Mutating a nanobody against a Bacillales radical SAM protein

The target is a radical SAM protein from Bacillales, possibly a single domain of it: MSNYFHYVERLGIEIPVLDVDWEAYPSEVRVEILLRWEQIRGAIPDRIMKLEASIIYKQNQLDREDDFPTSCRLNSEIADLASIINDLHLWFRVNQDLESKTHH

The starting nanobody, numbered sequentially along its chain: QVQLQESGGGLVQAGGSLRLSCAASGSTGTRVFTDWDRQAPGKQRELVATIYRSGGTEYADSVKGRFTISRDNAKNTVYLQMNSLKPEDTAVYYCNAFRKDSSGNVNEYWGQGTQVTVSS

The two are predicted to dock like this:
């Protein structure tokens, strides 16, 4: 049953990776995929909150930082966390429509 | 100022159980999450379990079904119940918490760690 999900370490969650059109799956398989996905989606808000707290923590460090290389590293880390949060928001919205894989 | 104190570590035989406690003292602020991490000699620190403010929990694959994270809000304490312990669970266990203060700043706190040793 896990053949339809792939763990993405950057996001810390499994995402659906479907090899055929949604309509080609038997109905019992579609139900299982949807149930599994709802469980995974349910953890996304907590993950976003944890990443947001990390960003705020790093922003506070950046506000006090005088060393330019360290400031650049902190800015890069914040941007990376923000990108992860954005991707998690996009995946969270894939609740009503598993018609196809993400096109990116 | 928030202070985290771990306790409950010790020596236990394989198959045994321990309950770790992470008691927080001091300070106001909104809890964001609490983690249990562990570090075995010569290895990198790894995340073991998380409990979010919502009450949601997550576990590392290596401990799922054996470990349970919980909390007692009245005692301001987070627990890690460790069952069916294996020698590979031997490590120093740390609690780690992020809290948001009334000014909107987020602070990270670590405990000093408690040793868990599982003998075969």
């Amino acid at each position: 049953m896990s053949n339809y999900f792939h763990y993405v370490e950057r996001l810390g969650i499994e995402i659906p990776v479907l090899d055929v059109d949604w309509e080609a799956y038997p109905s019992e398989v579609r139900v299982e995929i949807l149930l599994r996905w709802e469980q995974i989606r349910g953890a996304i808000p907590d993950r976003i909150m944890k990443l947001e707290a990390s960003i705020i923590y790093k922003q506070n460090q950046l506000d006090r930082e005088d060393d330019f290389p360290t400031s650049c590293r902190l800015n890069s880390e914040i941007a990376d966390l923000a990108s992860i949060i954005n991707d998690l928001h996009l995946w969270f919205r894939v609740n009503q429509d598993l018609e196809s894989k993400t096109h990116h | 100022q928030v202070q985290l104190q771990e306790s409950g570590g010790g020596l236990v035989q394989a198959g045994g159980s321990l309950r770790l406690s992470c008691a927080a003292s001091g300070s106001t602020g909104t809890r964001v999450f609490t983690d249990w991490d562990r570090q075995a000699p010569g290895k990198q620190r790894e995340l073991v379990a998380t409990i979010y403010r919502s009450g949601g929990t997550e576990y590392a694959d290596s401990v799922k079904g054996r470990f349970t994270i919980s909390r007692d809000n009245a005692k301001n304490t987070v627990y890690l119940q460790m069952n069916s312990l294996k020698p590979e669970d031997t490590a120093v266990y740390y609690c780690n918490a992020f809290r948001k203060d009334s000014s909107g700043n987020v602070n990270e706190y670590w405990g000093q760690g408690t040793q868990v040793t599982v003998s075969s």

All structures and effects described here come from computed predictions, and none has been measured.

Problem. The starting nanobody has no reliable modelled position on the target, so its contacts are unknown. What follows from changing its phenylalanine 33 to valine, arginine 53 to proline, glycine 56 to glutamine and glycine 104 to alanine?

Solution. The mutant is predicted to be deleterious. These changes, spread over all three binding loops (the CDRs), leave its position uncertain, so no contact explains the result.

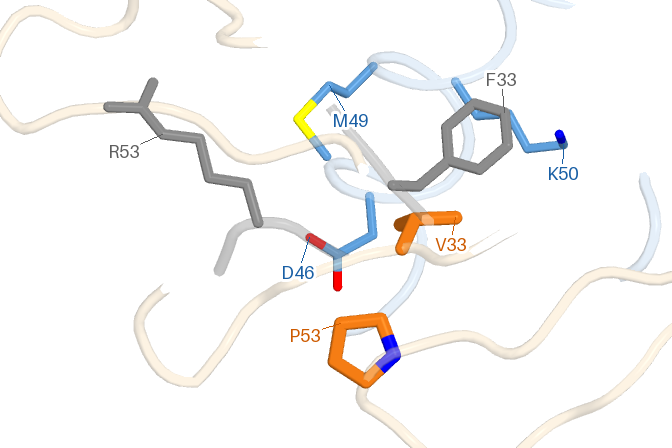
Phenylalanine 33 to valine and arginine 53 to proline are shown with target Asp46, Met49 and Lys50, old side chains in gray, new ones in orange and target residues in blue. The close-ups each come from a single predicted structure, whose polar contacts are dashed; the text follows the consensus of the predictions, so the two can differ.

Problem. How does the starting design fare with phenylalanine 33 to glutamate, aspartate 35 to tryptophan, tyrosine 52 to lysine and glutamate 108 to isoleucine?

Solution. It is less likely to bind, by the model. Each mutation alters charge, but without a credible complex none can be singled out.

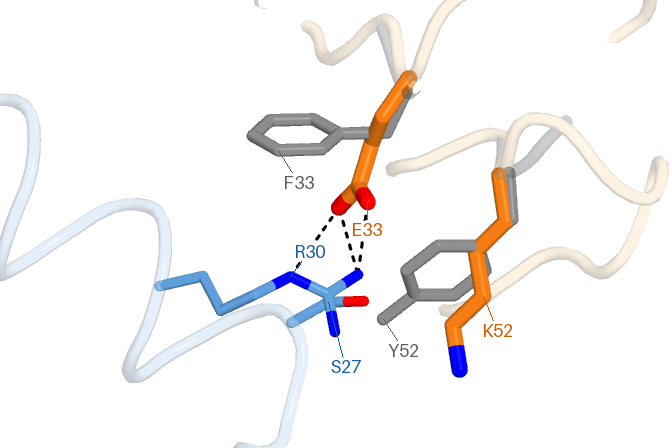
Tyrosine 52 to lysine and phenylalanine 33 to glutamate appear with target Ser27 and Arg30, the old binder overlaid on the new pose.

Problem. What if only CDR2 changes, with threonine 50 to valine, tyrosine 52 to tryptophan and glutamate 58 to aspartate?

Solution. The combination is predicted to destabilize the complex. No trustworthy pose emerges to suggest why.

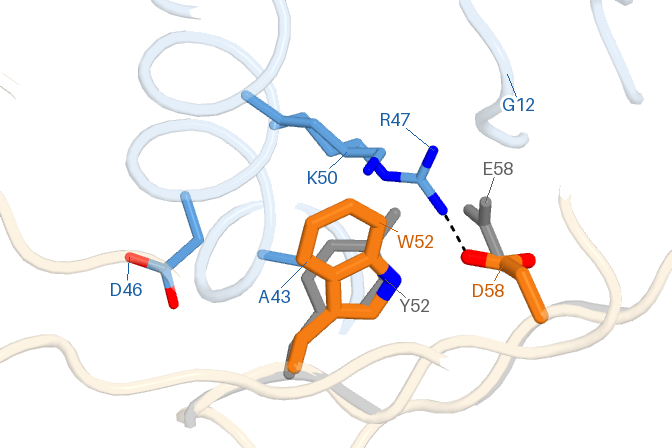
Tyrosine 52 to tryptophan and glutamate 58 to aspartate appear with target Asp46, Arg47 and Lys50, the old binder overlaid on the new pose.

Problem. What is the effect of phenylalanine 33 to tryptophan, tyrosine 52 to aspartate and valine 106 to proline?

Solution. The predicted effect is deleterious. Proline restricts the backbone and could reshape CDR3, though the placement is too uncertain to tell.

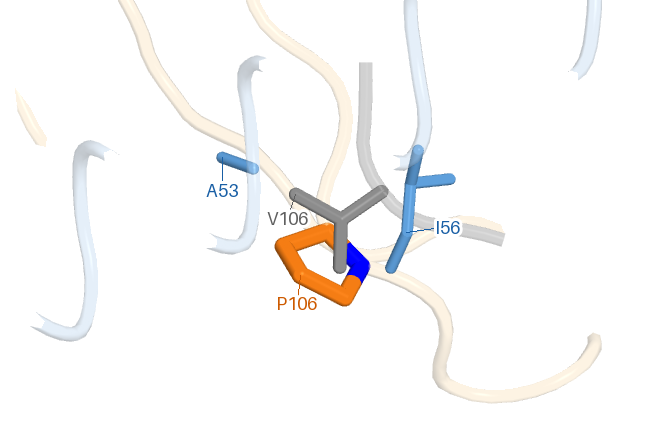
Valine 106 to proline appears with target Ala53 and Ile56, the old binder overlaid on the new pose.

Problem. Another mutant combines tyrosine 52 to leucine, glycine 56 to serine, phenylalanine 98 to tyrosine and asparagine 105 to aspartate. How does it compare with the start?

Solution. By the model, it is less likely to bind. Again there are no dependable contacts to interpret.

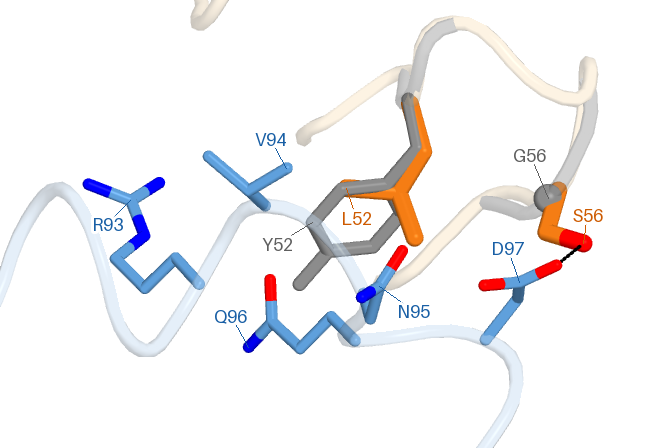
Tyrosine 52 to leucine and glycine 56 to serine appear with target Arg93 through Asp97, the old binder overlaid on the new pose.

Problem. What do tyrosine 52 to lysine, valine 106 to isoleucine and asparagine 107 to methionine do?

Solution. They are predicted to be deleterious, and the binding site remains unresolved. The starting sequence is still the best design so far.

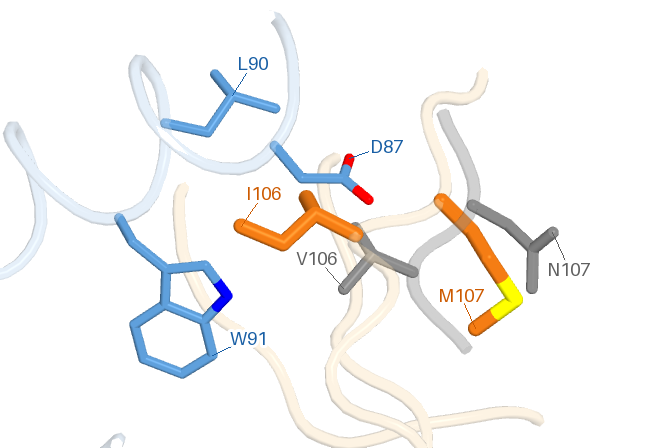
Valine 106 to isoleucine and asparagine 107 to methionine appear with target Asp87, Leu90 and Trp91, the old binder overlaid on the new pose.

Problem. How does the starting design respond to glutamate 58 to aspartate in CDR2, with asparagine 107 to aspartate and glutamate 108 to lysine in CDR3?

Solution. This mutant is predicted to stabilize the complex greatly and becomes the best design so far. It settles on a helical stretch of the target, where nanobody Asp58 forms a salt bridge with Arg47, Lys108 lies against Tyr57, and Asp107 only grazes that ring. Charge pairing and the packing of lysine's long carbon chain may anchor the two loops. Aspartate 58 also appeared in an earlier deleterious mutant, so its benefit, if any, seems to depend on the surrounding sequence.

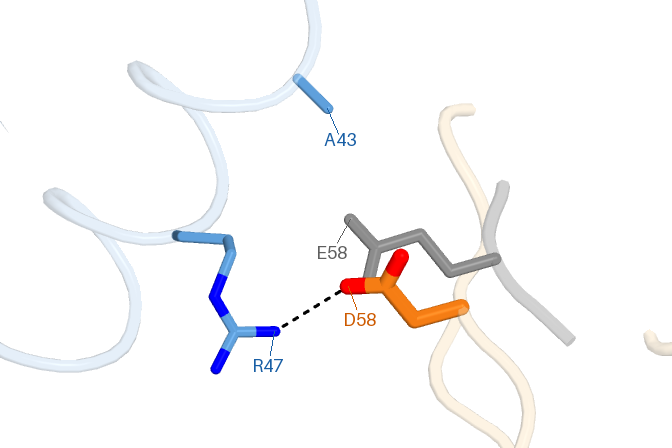
Glutamate 58 to aspartate is shown with target Ala43 and Arg47.

Problem. In this design's CDR1, Val32 rests on target Met49 and Phe33 on target Lys50. What happens with valine 32 to serine and phenylalanine 33 to glutamate?

Solution. The pair is predicted to be strongly deleterious, and the defined pose disappears. Although glutamate could in principle pair with lysine, nonpolar cover for the methionine and the lysine's carbon chain probably matters more.

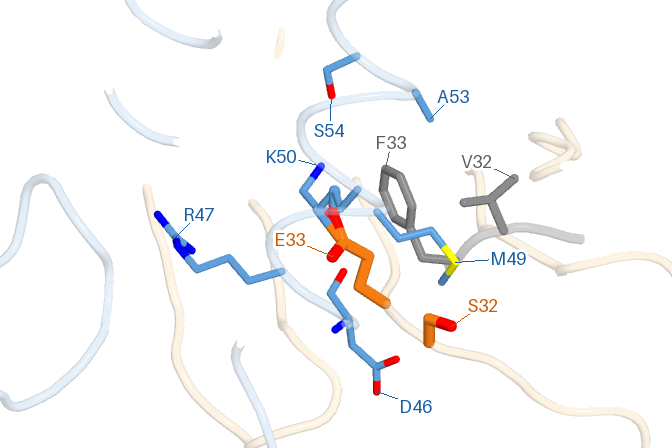
Phenylalanine 33 to glutamate and valine 32 to serine are shown with target Met49, Lys50 and Ala53.

Problem. Nanobody Gly56 in CDR2 just brushes target Asp46, and Arg99 in CDR3 has no consistent target contact. What comes of glycine 56 to arginine and arginine 99 to tyrosine?

Solution. The mutant is predicted to be beneficial, and both mutations are carried forward. Arg56 forms a salt bridge with target Asp46, hydrogen bonds to the Gly42 backbone, and packs along Gly42, Ala43 and Asp46. These contacts may help, but an indirect contribution from Tyr99, which makes no lasting contact, cannot be excluded.

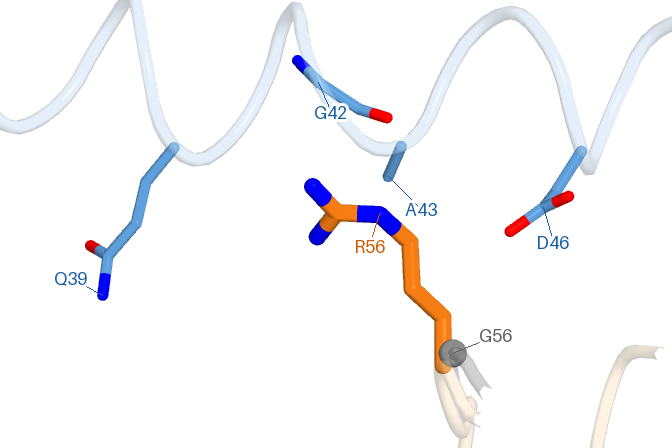
Glycine 56 to arginine is shown with target Gly42, Ala43 and Asp46.

Problem. Alongside those Arg56 contacts, nanobody Thr50 hydrogen bonds to target Lys50 and Asp58 pairs with target Arg47. What about threonine 50 to serine, arginine 56 to lysine and aspartate 58 to asparagine?

Solution. These conservative mutations are predicted to destabilize the complex. Ser50 keeps the hydrogen bond, but Lys56 only packs on target Gly42, and neutral Asn58 loses steady contact. The lost salt bridges likely outweigh new packing of nanobody Phe98 on target Ala53 and Ser54.

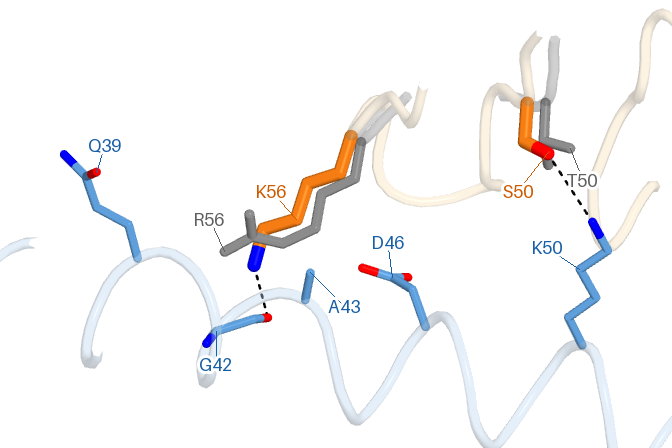
Arginine 56 to lysine and threonine 50 to serine are shown with target Gly42, Asp46 and Lys50.

Problem. Nanobody Phe33 and Tyr52 both lie against target Lys50, and Tyr52 also meets Asp46. How do phenylalanine 33 to glutamine and tyrosine 52 to glutamine fare?

Solution. By the model, this mutant is far less likely to bind, and it has no credible pose. Flexible, polar glutamines probably cannot replace the broad surfaces that the rings offer the lysine.

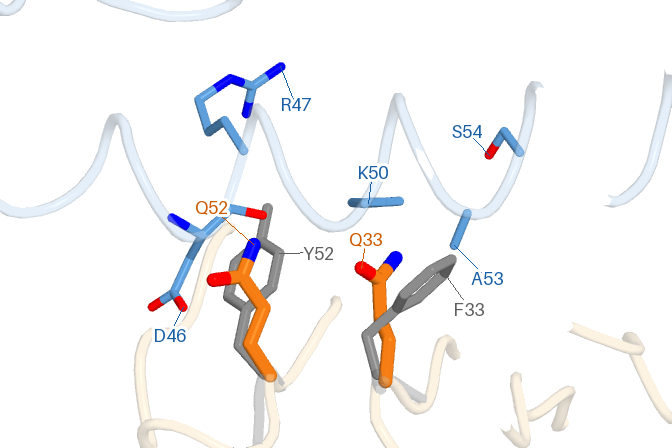
Tyrosine 52 to glutamine and phenylalanine 33 to glutamine appear with target Asp46 and Lys50, overlaid on the earlier pose.

Problem. Nanobody Phe33 and Thr50 contact target Lys50, while Val106 in CDR3 sits on target Ala53 and Ile56. What results from phenylalanine 33 to glycine, threonine 50 to valine and valine 106 to threonine?

Solution. A large destabilization is predicted, with the placement no longer clear. The mutant removes a ring, removes a hydrogen-bonding hydroxyl and introduces a polar group at a nonpolar patch, and any of these could be responsible.

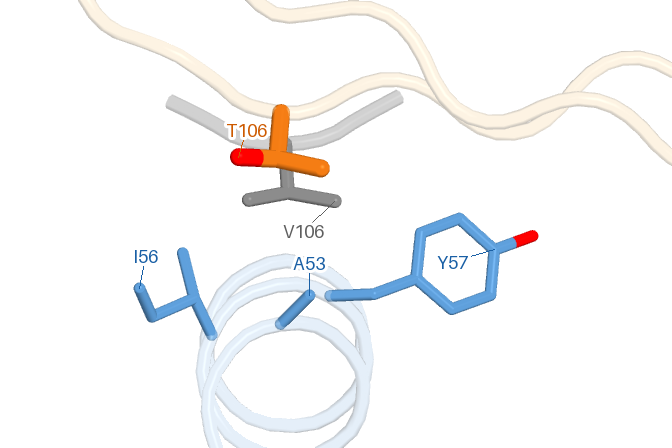
Valine 106 to threonine appears with target Ala53, Ile56 and Tyr57, overlaid on the earlier pose.

Problem. Nanobody Ser54 hydrogen bonds to target Asp46, and Phe98 and Lys108 pack against target Tyr57. What do serine 54 to alanine, phenylalanine 98 to aspartate and lysine 108 to phenylalanine do?

Solution. They are predicted to be highly deleterious, leaving no dependable pose. Alanine lacks the hydroxyl and aspartate is a poor partner for a ring face, losses that a phenylalanine at 108 apparently cannot offset.

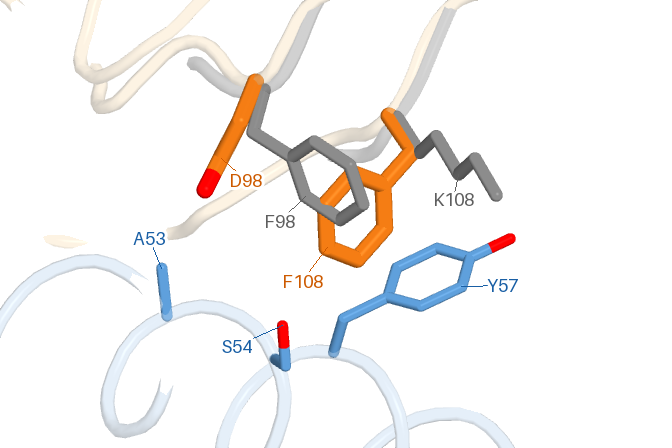
Lysine 108 to phenylalanine and phenylalanine 98 to aspartate appear with target Ser54 and Tyr57, overlaid on the earlier pose.

Problem. Nanobody Val32 touches target Met49, Phe33 touches Lys50, Asp58 pairs with Arg47, and Val106 meets Ala53 and Ile56. What is expected from valine 32 to tyrosine, phenylalanine 33 to asparagine, aspartate 58 to tyrosine and valine 106 to leucine?

Solution. The mutant is much less likely to bind, by the model, and cannot be placed reliably. Losing the ring at 33 and the charge at 58 may suffice, so this says little about the larger residues at 32 and 106.

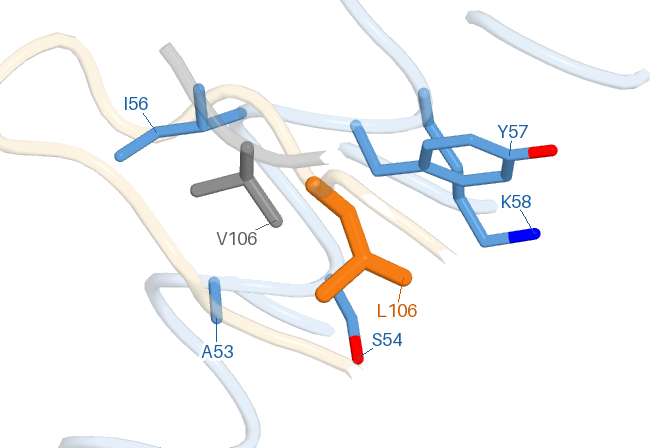
Valine 106 to leucine appears with target Ala53, Ile56 and Tyr57, overlaid on the earlier pose.

Problem. Nanobody Arg56 and Asp58 form salt bridges with target Asp46 and Arg47, respectively, and Lys108 rests on target Tyr57. What about arginine 56 to serine, aspartate 58 to asparagine and lysine 108 to glutamate?

Solution. The predicted effect is strongly deleterious, although the pose survives. Ser56 hydrogen bonds to target Asp46, Glu108 still packs on Tyr57, and Phe98 gains contact with Ala53, but Asn58 has no steady partner. The lost salt bridges are a plausible cause, and the charge reversal at 108 may add to it.

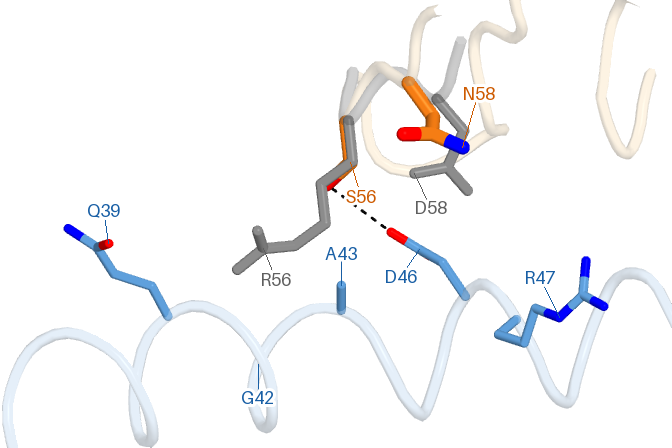
Arginine 56 to serine and aspartate 58 to asparagine are shown with target Asp46 and Arg47.

Problem. Nanobody Val32 packs on target Met49, Arg53 has no regular partner, Arg56 engages Gly42, Ala43 and Asp46, and Asn105 skims Ile56 and Asn60. How do valine 32 to leucine, arginine 53 to lysine, arginine 56 to glycine and asparagine 105 to aspartate fare?

Solution. Together they are predicted to be beneficial, giving a new best design so far. Leu32 stays on target Met49, which nanobody Phe33 and Tyr52 now reach too. Lys53 has no steady contact, Asp105 skims the same residues as before, and Gly56 only brushes Asp46. Fuller nonpolar packing around the methionine may explain the gain, though no mutation is isolated. The contacts of Arg56 appear dispensable in this setting.

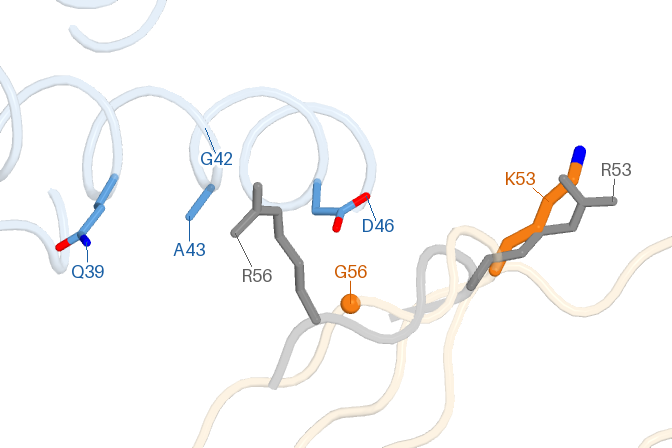
Arginine 56 to glycine and arginine 53 to lysine are shown with target Gly42, Ala43 and Asp46.

Problem. Nanobody Phe33 now covers target Met49 and Lys50, and Asp58 still pairs with Arg47. What follows from phenylalanine 33 to tyrosine and aspartate 58 to tyrosine?

Solution. The mutant is predicted to destabilize the complex. Tyr33 preserves the packing, whereas Tyr58 makes no lasting contact, pointing to the missing salt bridge as the likelier cause.

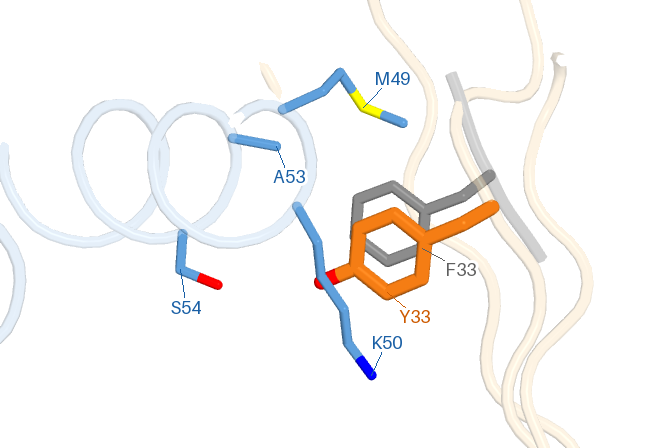
Phenylalanine 33 to tyrosine is shown with target Met49 and Lys50.

Problem. Nanobody Leu32 lies on target Met49, Asp35 forms a salt bridge with Lys50, and Tyr52 packs against Asp46, Met49 and Lys50. What happens with leucine 32 to glutamine, aspartate 35 to tyrosine and tyrosine 52 to asparagine?

Solution. Binding is far less likely, by the model, and no clear pose remains. The mutations probably strip nonpolar cover from the methionine while depriving the lysine of its countercharge.

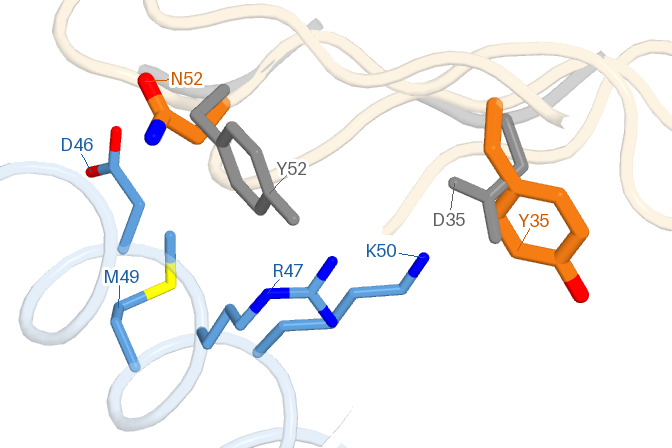
Tyrosine 52 to asparagine and aspartate 35 to tyrosine appear with target Asp46, Met49 and Lys50, overlaid on the earlier pose.

The best design overall carries valine 32 to leucine, arginine 53 to lysine, glutamate 58 to aspartate, arginine 99 to tyrosine, asparagine 105 to aspartate, asparagine 107 to aspartate and glutamate 108 to lysine. It is predicted to be far more likely to bind than the start, with moderate confidence in its interface.

Its sequence is: QVQLQESGGGLVQAGGSLRLSCAASGSTGTRLFTDWDRQAPGKQRELVATIYKSGGTDYADSVKGRFTISRDNAKNTVYLQMNSLKPEDTAVYYCNAFYKDSSGDVDKYWGQGTQVTVSS

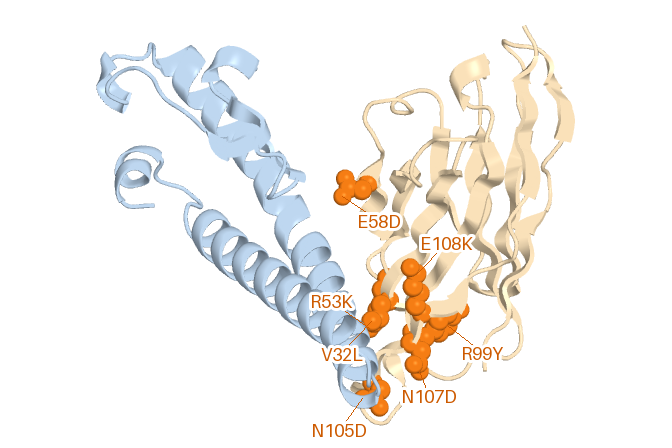
The whole final complex is shown with the target in pale blue, the nanobody in pale orange and side chains that differ from the start as orange spheres.

The predictions favor a binder that follows the target's helical surface from Asp46 to Tyr57. At the center, nonpolar Leu32 and aromatic Phe33 and Tyr52 on the nanobody cover target Met49, and the rings also pack on Lys50. That lysine takes a salt bridge from nanobody Asp35 and a hydrogen bond from Thr50. In CDR2, the Ser54 hydroxyl suits target Asp46 and the negative charge of Asp58 suits Arg47, while position 56 can remain glycine. In CDR3, nonpolar Val106 fits target Ala53 and Ile56, and the ring of Phe98 and long chain of Lys108 lie against Tyr57.

Because mutations always come in groups, the role of each position is an inference. Still, the predictions favor avoiding polar replacements at 32, nonaromatic residues at 33 and 52, and loss of the negative charge at 35 or 58.